# Nanobody variants against a STAS/SEC14 domain-containing protein from Hoeflea

Target sequence: MITVLEGYPDDVLAVSFTGTVTANDYETVLVPETSRRVDQHGSIRLLCQMGPEFEAMAPGAMWSDTKLGLSRWSDFERLAFVSDVVWLRDAIMIFAPVLHYPVRTFANAELAQARAWVLEGK

Starting nanobody, numbered sequentially along the chain: QVQLQESGGGLVQAGGSLRLSCAASGNISGIFAMGWYRQAPGKEREFVAGILGSLTVYADSVKGRFTISRDNAKNTVYLQMNSLKPEDTAVYYCAAHDLEYIKKYWGQGTQVTVSS

In silico complex, binder last:
């Protein structure tokens, strides 16, 4: 499940991943919310939380570029990634240099710091 | 339950080329990213190259010399290594990152030796 978190400006998309996240969650939540905000604001910032209630990504959700053409690495001004899964934070940071915007990772206990960083200068 | 099988290692002269392969099998539907790491004697394992969808990333020490690619039909990732140097001598490990089981998988490694 992907849930949009409240309390952020319209040009900042904050989402929480819980339970099993599917391709349908991407298509019905993440893609429309990203597209609407990018269309209105030009570029946006993203906060993505994979907290303690996050369990898995459904099979096949991440292998293809075509169906999920709005990827987090092409449409953002900043990316804050919040998770306690250490190897996942490390994987995100390995790919960060090829993204043309700042990327930071945070532990779940650091959600407030992630929010402050993604809102910086707003 | 993902099995990674590396191949293509060996002995090569400085300036030469090798192509490493990593075939993934088992329950691979949750794998979102694959990559290559290497470990030289007496050193820590270090990142070499990674692939996620259409994105590729390289360590600075191999950029311009190494190319990572993927064959989705074979579930195989390749590392084309050109202009090899003695400093590239290491055991090369394939890694796969799975979000279905929240797990990182490693291959057994393949030796690459570059003689001067």
């Amino acid at each position: 499940m992907i849930t949009v978190l409240e309390g952020y400006p319209d040009d900042v998309l904050a989402v929480s991943f819980t339970g099993t996240v599917t391709a349908n969650d991407y298509e019905t939540v993440l893609v429309p919310e990203t597209s609407r905000r990018v269309d209105q604001h030009g570029s946006i910032r993203l906060l993505c939380q994979m907290g303690p209630e996050f369990e898995a990504m459904a099979p096949g959700a991440m292998w293809s570029d075509t169906k999920l053409g709005l990827s987090r690495w092409s449409d953002f001004e900043r990316l804050a990634f919040v998770s306690d899964v250490v190897w996942l934070r490390d994987a995100i940071m390995i790919f960060a240099p090829v993204l043309h915007y700042p990327v930071r990772t945070f532990a779940n206990a650091e959600l407030a710091q992630a929010r402050a960083w993604v809102l910086e200068g707003k | 339950q993902v099995q990674l099988q590396e191949s293509g290692g060996g002995l090569v002269q400085a300036g030469g080329s090798l192509r490493l392969s990593c075939a993934a099998s088992g329950n691979i539907s949750g794998i979102f990213a694959m990559g290559w790491y290497r470990q030289a004697p007496g050193k820590e394992r270090e990142f070499v190259a990674g692939i996620l969808g259409s994105l590729t990333v390289y360590a600075d020490s191999v950029k311009g010399r190494f190319t990572i690619s993927r064959d989705n039909a074979k579930n195989t990732v390749y590392l084309q290594m050109n202009s090899l140097k003695p400093e590239d001598t290491a055991v090369y490990y394939c890694a796969a990152h799975d979000l279905e089981y929240i797990k990182k998988y490693w291959g057994q490694g393949t030796q690459v030796t570059v003689s001067s």

All structures and outcomes here are computed rather than measured, and real binding may differ.

## 1. p.Ser29Phe, p.Ser54Glu and p.Ile102Ser

These edits fall in binder CDR1, CDR2 and CDR3, respectively. The starting design, the first parent, has no reliable pose, so the old residues have no assignable contacts. The variant is inferior by the score and is set aside. It also lacks a dependable pose, leaving no contacts to explain the difference.

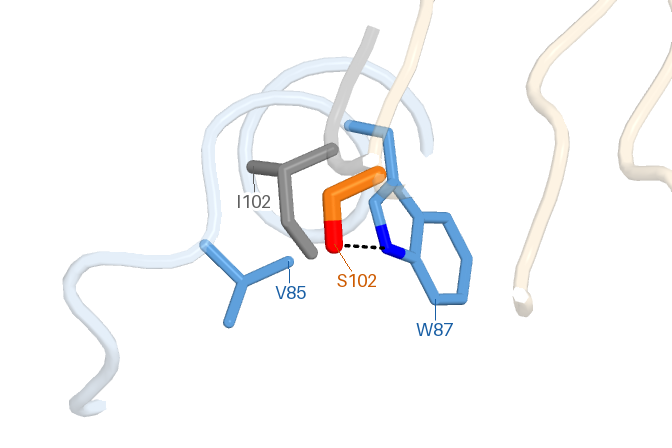
p.Ile102Ser near target Val85 and Trp87, with the old binder overlaid on the new pose (old side chain gray, new orange, target residues blue). Only one of the repeated predictions is pictured each time, with dashes for its possible hydrogen bonds; the text goes by what most predictions agree on, which may be fewer bonds.

## 2. p.Leu55Asn

A polar amide replaces CDR2 Leu55, whose contacts in the parent are likewise undefined. The variant is predicted to bind far more tightly and becomes the parent. A credible pose emerges, with Asn55 against target Leu70 and Val98. These hydrophobic partners do not explain a preference for asparagine; an effect on the shape of CDR2 is one possibility.

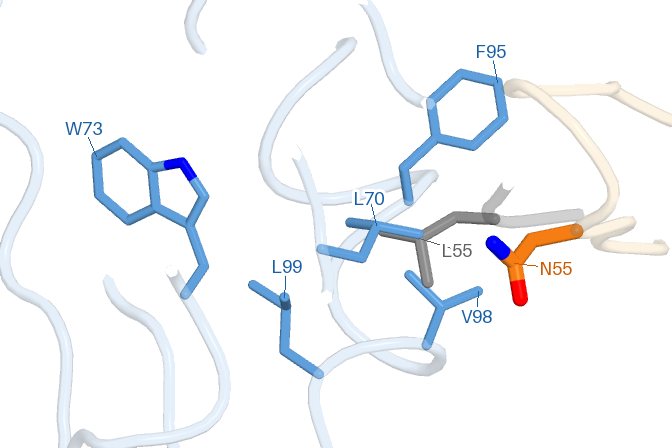
p.Leu55Asn with target Leu70, Trp73, Phe95, Val98 and Leu99.

## 3. p.Asn55Asp, p.Leu99Tyr and p.Ile102Thr

Binder Asn55 rests on target Leu70 and Val98. In CDR3, Leu99 packs against target Met57 and Leu88 and forms a main-chain hydrogen bond with Met57, while Ile102 lies on target Phe54 and Val85. The combination is predicted to be strongly deleterious, and the parent stands. The pose becomes uncertain. Each edit brings charge or a hydroxyl to a nonpolar surface, so any could contribute.

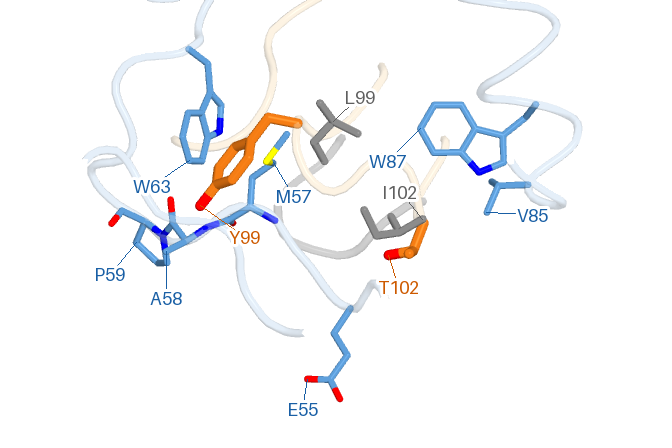
p.Leu99Tyr and p.Ile102Thr overlaid on the parent's pose, near target Met57, Trp63, Val85 and Trp87.

## 4. p.Ser29Gly, p.Leu52Ile and p.Ile102Leu

Binder Ser29 has no consistent partner, CDR2 Leu52 contacts target Leu70 and Phe95, and Ile102 contacts target Phe54 and Val85. The modelled interface improves, and all three edits are carried forward. Gly29 grazes target Trp63, Ile52 adds target Val98 to its partners, and Leu102 keeps the existing contacts. Exchanging leucine and isoleucine preserves hydrophobicity while moving a branch point, which may refine the fit, although no edit can be credited individually.

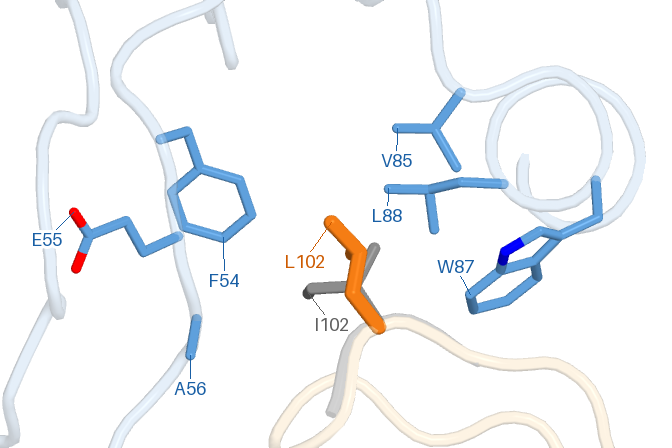
p.Ile102Leu with target Phe54, Val85, Trp87 and Leu88.

## 5. p.Lys103Asn

This edit shortens and neutralizes CDR3 Lys103, which only brushes target Trp87. The variant is expected to be a much weaker binder and is not retained. Asn103 keeps the marginal contact, but binder framework Tyr37 no longer packs against target Ile94. That loss suggests a shift in how this particular parent sits on the target, which the local contacts do not explain.

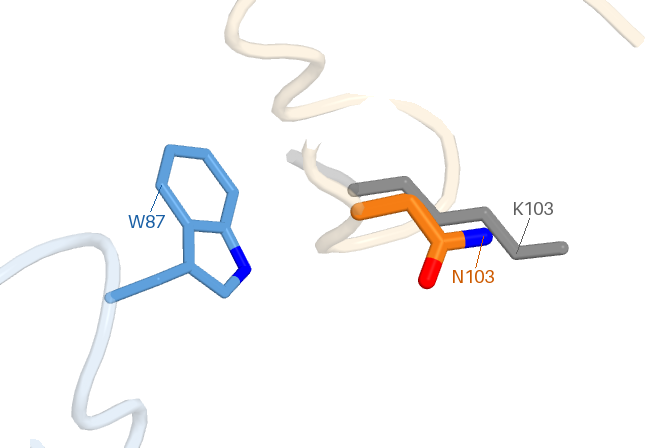
p.Lys103Asn beside target Trp87.

## 6. p.Gly29Asp, p.Gly50Val and p.Gly53Ser

Three binder glycines gain side chains. Gly29 lightly touches target Trp63; in CDR2, Gly50 skims target Phe95 and Gly53 has no regular partner. The variant is far inferior by the score and is discarded. No reliable pose remains. Glycine fits tight spaces and permits unusual backbone angles, so crowding or loop strain is plausible, but the responsible position is unresolved.

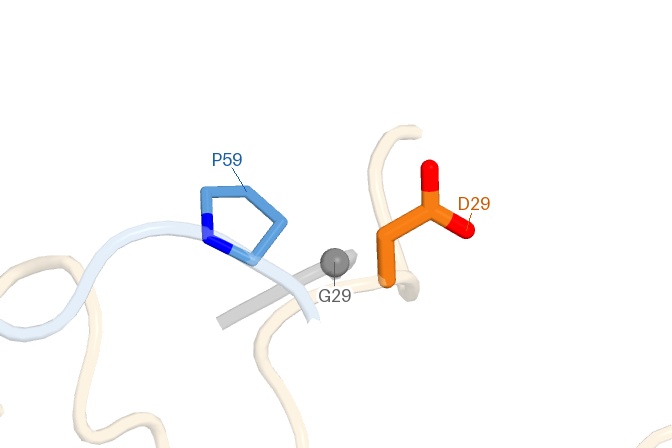
p.Gly29Asp beside target Pro59.

## 7. p.Phe32Val

CDR1 Phe32 lies against target Met62, Trp87 and Leu88. With valine in its place, predicted binding is much weaker, and the parent is kept. The model can no longer place the binder with confidence. Valine is hydrophobic but short, and probably cannot span the surface covered by the phenyl ring.

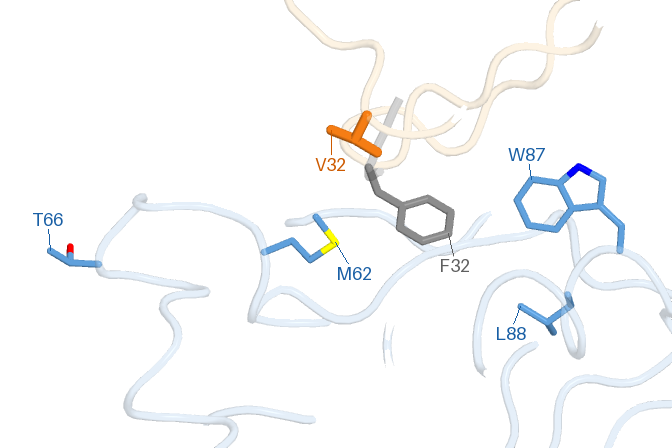
p.Phe32Val with target Met62, Thr66, Trp87 and Leu88.

## 8. p.Leu102Ala

Binder Leu102, which covers target Phe54 and Val85, is trimmed to a methyl side chain. The modelled interface deteriorates sharply, so leucine stays. The pose is again poorly defined. Since both isoleucine and leucine reach these target residues, the site appears to need more nonpolar volume than alanine supplies.

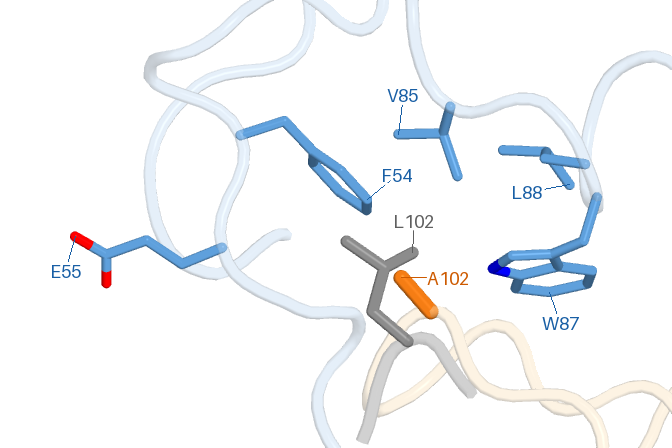
p.Leu102Ala with target Phe54, Val85, Trp87 and Leu88.

## 9. p.Ile31Thr, p.Ile51Phe and p.Leu99Tyr

CDR1 Ile31 and CDR2 Ile51 make glancing contact with target Trp63 and Phe95, respectively. Binder Leu99 packs on target Met57 and Leu88 and hydrogen-bonds to the Met57 backbone. These edits are predicted to be highly deleterious and are dropped. No trustworthy pose is obtained. Tyr99 recurs from trial 3 and may be too bulky for the leucine site, though the other edits confound this reading.

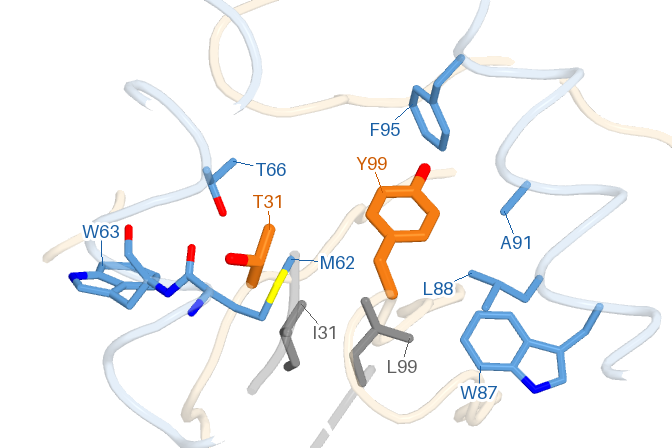
p.Leu99Tyr and p.Ile31Thr overlaid on the parent's pose, near target Met62, Trp63, Trp87 and Leu88.

## 10. p.Phe32Leu, p.Asn55Gln and p.Asp98Glu

Binder Phe32 contacts target Met62, Trp87 and Leu88, Asn55 contacts target Val98, and CDR3 Asp98 just reaches target Trp87. A much weaker binder is expected, and the parent is unchanged. Although each edit is chemically conservative, the pose becomes unreliable. Loss of the ring at binder position 32 would agree with trial 7, but the longer Gln55 and Glu98 may also fit poorly.

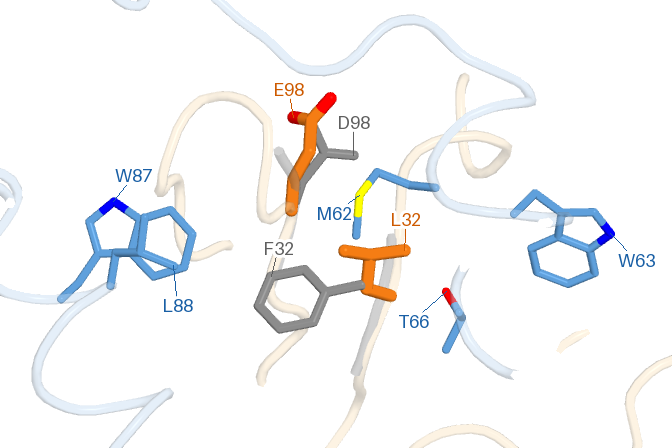
p.Phe32Leu and p.Asp98Glu overlaid on the parent's pose, near target Met62, Trp63, Trp87 and Leu88.

## 11. p.Ile28Thr, p.His97Asp and p.Lys103Asn

CDR1 Ile28 has no persistent target contact. In CDR3, His97 packs against target Trp87 and Lys103 brushes it. The variant is superior by the score and becomes the parent. Thr28, Asp97 and Asn103 reproduce the old contact pattern, which leaves the gain unexplained. Because p.Lys103Asn alone is predicted to be strongly deleterious in this same parent (trial 5), one or both companion edits appear to offset or alter its effect.

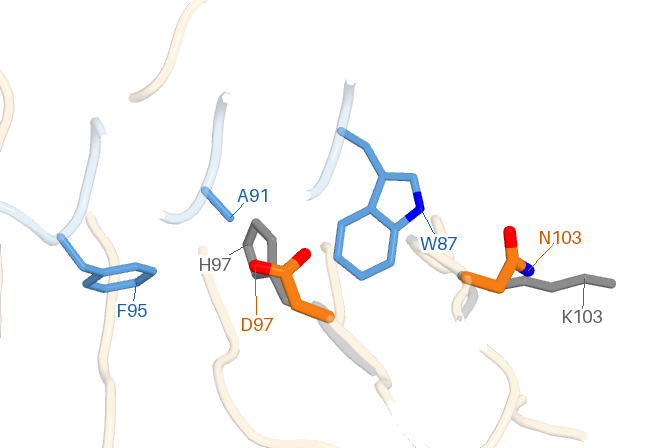
p.His97Asp and p.Lys103Asn with target Trp87, Ala91 and Phe95.

## 12. p.Tyr58Ser

The edit removes the aromatic ring of CDR2 Tyr58, which makes no sustained contact with the target. It is predicted to be neutral, and the parent is retained. Ser58 also stays clear of the target, so the side chain here probably contributes little to the interface.

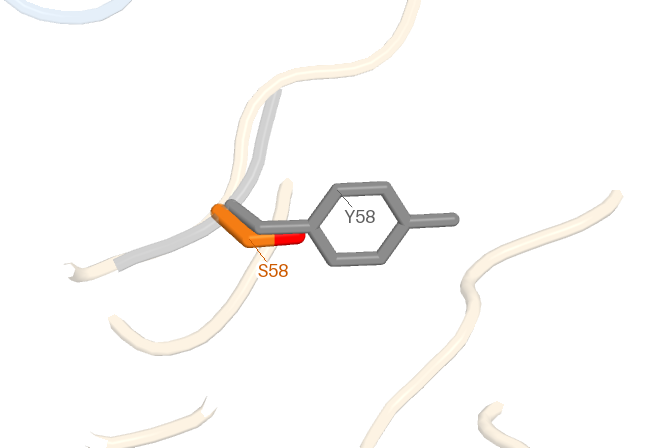
p.Tyr58Ser, with no target residue near enough to be drawn.

## 13. p.Ile31Asn, p.Phe32Met and p.Leu102Val

In this parent, binder Ile31 packs on target Trp63 and hydrogen-bonds to it through the backbone. Binder Phe32 contacts target Trp87 and Leu88, and Leu102 contacts target Phe54 and Val85. The variant is predicted to bind far more weakly and is not pursued. Its placement is uncertain. Added polarity at 31, a missing ring at 32 and a shorter chain at 102 could each erode hydrophobic packing, the last two echoing trials 7 and 8.

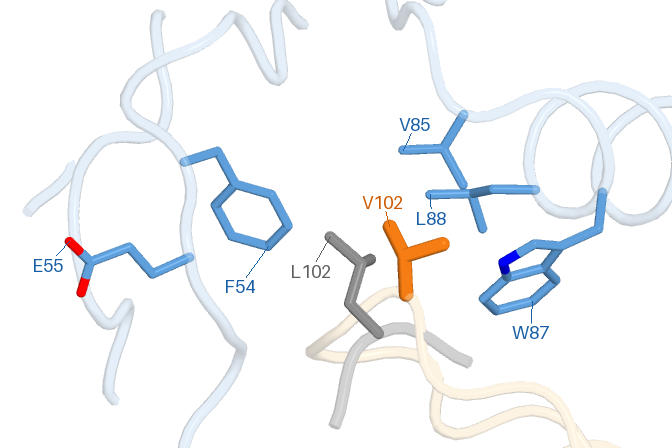
p.Leu102Val overlaid on the parent's pose, near target Phe54, Val85, Trp87 and Leu88.

## 14. p.Phe32Tyr, p.Met34Glu and p.Ile51Thr

Binder Phe32 sits on target Trp87 and Leu88, while CDR1 Met34 and CDR2 Ile51 graze target Phe95. The modelled interface deteriorates markedly, and the edits are discarded. Tyr32 contacts target Met62 instead, and binder Leu102 loses its packing on target Val85. Glu34 and Thr51 still skim target Phe95. The added hydroxyl may displace the ring; alternatively, since positions 34 and 51 usually face the nanobody core, polar residues there may unsettle the loops.

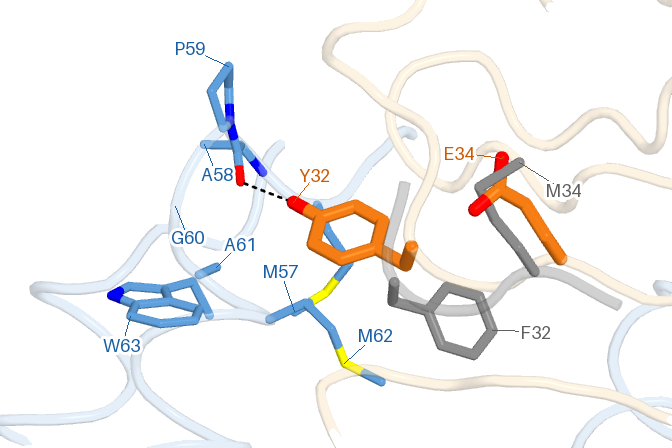
p.Phe32Tyr and p.Met34Glu with target Met57, Pro59, Met62 and Trp63.

## 15. p.Ser54Ile, p.Asn55Met and p.Asn103Asp

Binder Ser54 lightly touches target Asp65, Asn55 rests on target Val98, and Asn103 brushes target Trp87. By the score the variant is far inferior, and the parent remains. Ile54 and Met55 both pack on target Leu70, Met55 retains target Val98, and Asp103 still grazes target Trp87. The added hydrophobic contact does not account for the result. As in trial 2, position 55 may favor asparagine over a nonpolar residue, though the new charge at 103 could also matter.

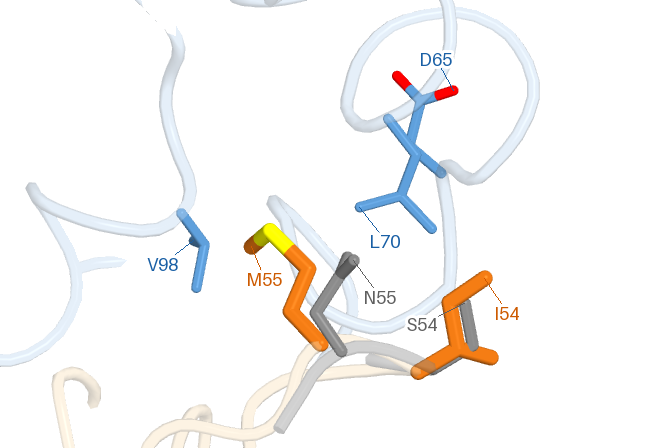
p.Asn55Met and p.Ser54Ile with target Asp65, Leu70 and Val98.

## 16. p.Gly29Asp

Binder Gly29 makes faint contact with target Pro59, Gly60 and Trp63. Aspartate here is predicted to be neutral and is not adopted. Asp29 grazes only target Pro59, suggesting a peripheral position that tolerates charge. This points toward the CDR2 edits as the cause in trial 6, although the parent differs.

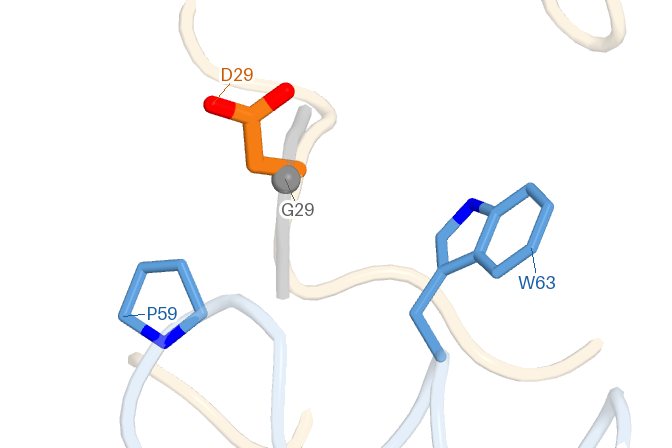
p.Gly29Asp with target Pro59 and Trp63.

## 17. p.Ile51Tyr, p.Ser54Tyr and p.Lys104Phe

Binder Ile51 and Ser54 touch target Phe95 and Asp65 only marginally, whereas CDR3 Lys104 packs against target Trp87. The variant is expected to be a much weaker binder and is set aside. No dependable pose is found. The aromatic rings may crowd the loops, and phenylalanine lacks the flexible, positively charged chain that lysine can lay along a tryptophan. These effects cannot be separated.

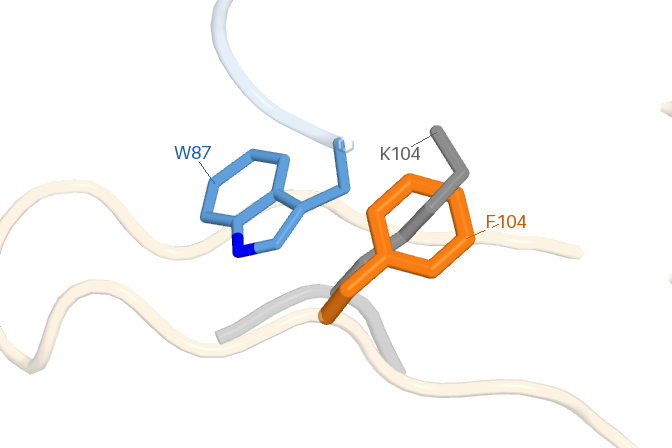
p.Lys104Phe overlaid on the parent's pose, beside target Trp87.

## 18. p.Gly29Asp, p.Asp98Thr and p.Leu99Tyr

Binder Gly29 skims target Pro59, Gly60 and Trp63, and Asp98 skims target Trp87. Binder Leu99 packs on target Met57, Met62 and Leu88, with its main-chain hydrogen bond to Met57. Predicted binding weakens greatly, and the parent is kept. The pose is no longer reliable. Asp29 alone is neutral by the score, so Thr98 or Tyr99 is the likelier cause. Every variant carrying Tyr99 loses its pose, although that edit is never tested alone.

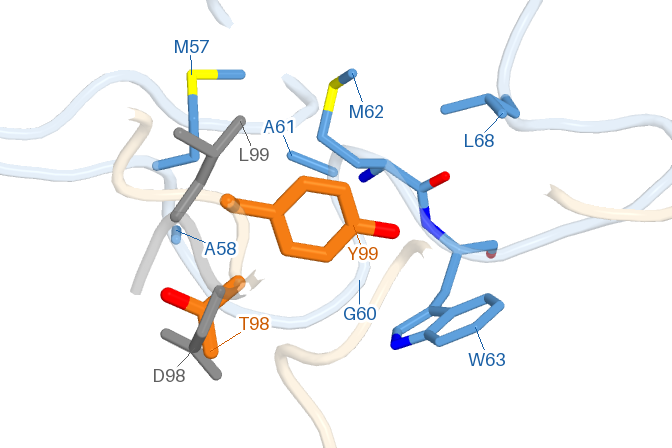
p.Leu99Tyr and p.Asp98Thr overlaid on the parent's pose, near target Met57, Met62 and Trp63.

## Final design and target preferences

The best design is the trial 11 variant, carrying p.Ile28Thr, p.Ser29Gly, p.Leu52Ile, p.Leu55Asn, p.His97Asp, p.Ile102Leu and p.Lys103Asn. It has a confidently modelled interface and is predicted to bind far more tightly than the starting nanobody.

Final sequence: QVQLQESGGGLVQAGGSLRLSCAASGNTGGIFAMGWYRQAPGKEREFVAGIIGSNTVYADSVKGRFTISRDNAKNTVYLQMNSLKPEDTAVYYCAADDLEYLNKYWGQGTQVTVSS

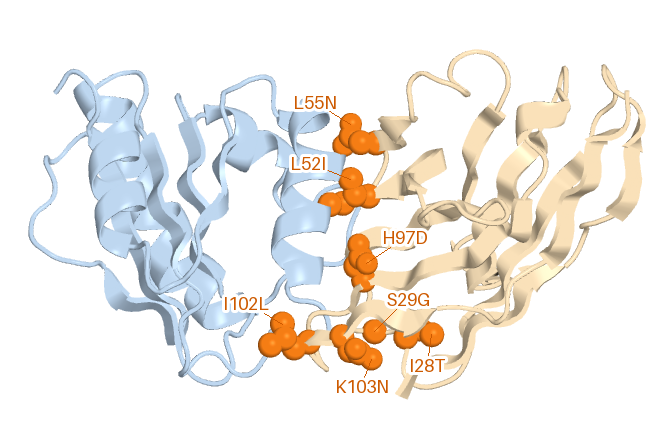
The final complex, with the target pale blue, the binder pale orange and side chains that differ from the start as orange spheres.

The predictions favor close nonpolar packing on the target's helices and neighboring loops. Binder Phe32 covers target Trp87 and Leu88, and no tested replacement matches its plain phenyl ring. Position 102 favors leucine or isoleucine against target Phe54 and Val85. Binder Leu99 fits against target Met57, Met62 and Leu88 while hydrogen-bonding to the Met57 backbone. Binder Ile31 and Glu100 meet target Trp63 and Pro59, respectively, and binder Asp97 and Lys104 lie against target Trp87.

Binder Ala33, Ile52 and Val57 surround target Phe95, with Ile52 also reaching target Leu70, and framework Phe47 covers target Ile94. Beside target Val98, binder position 55 favors the small, neutral amide of asparagine despite its hydrophobic partner.

The predictions most clearly disfavor small side chains at binder positions 32 and 102. On evidence from combined edits only, they also argue against tyrosine at 99, replacing Ile51 or Asn55, and adding side chains at Gly50 and Gly53. Asn103 is favored only in the company of Thr28 and Asp97, whereas positions 29 and 58 appear to leave room for variation.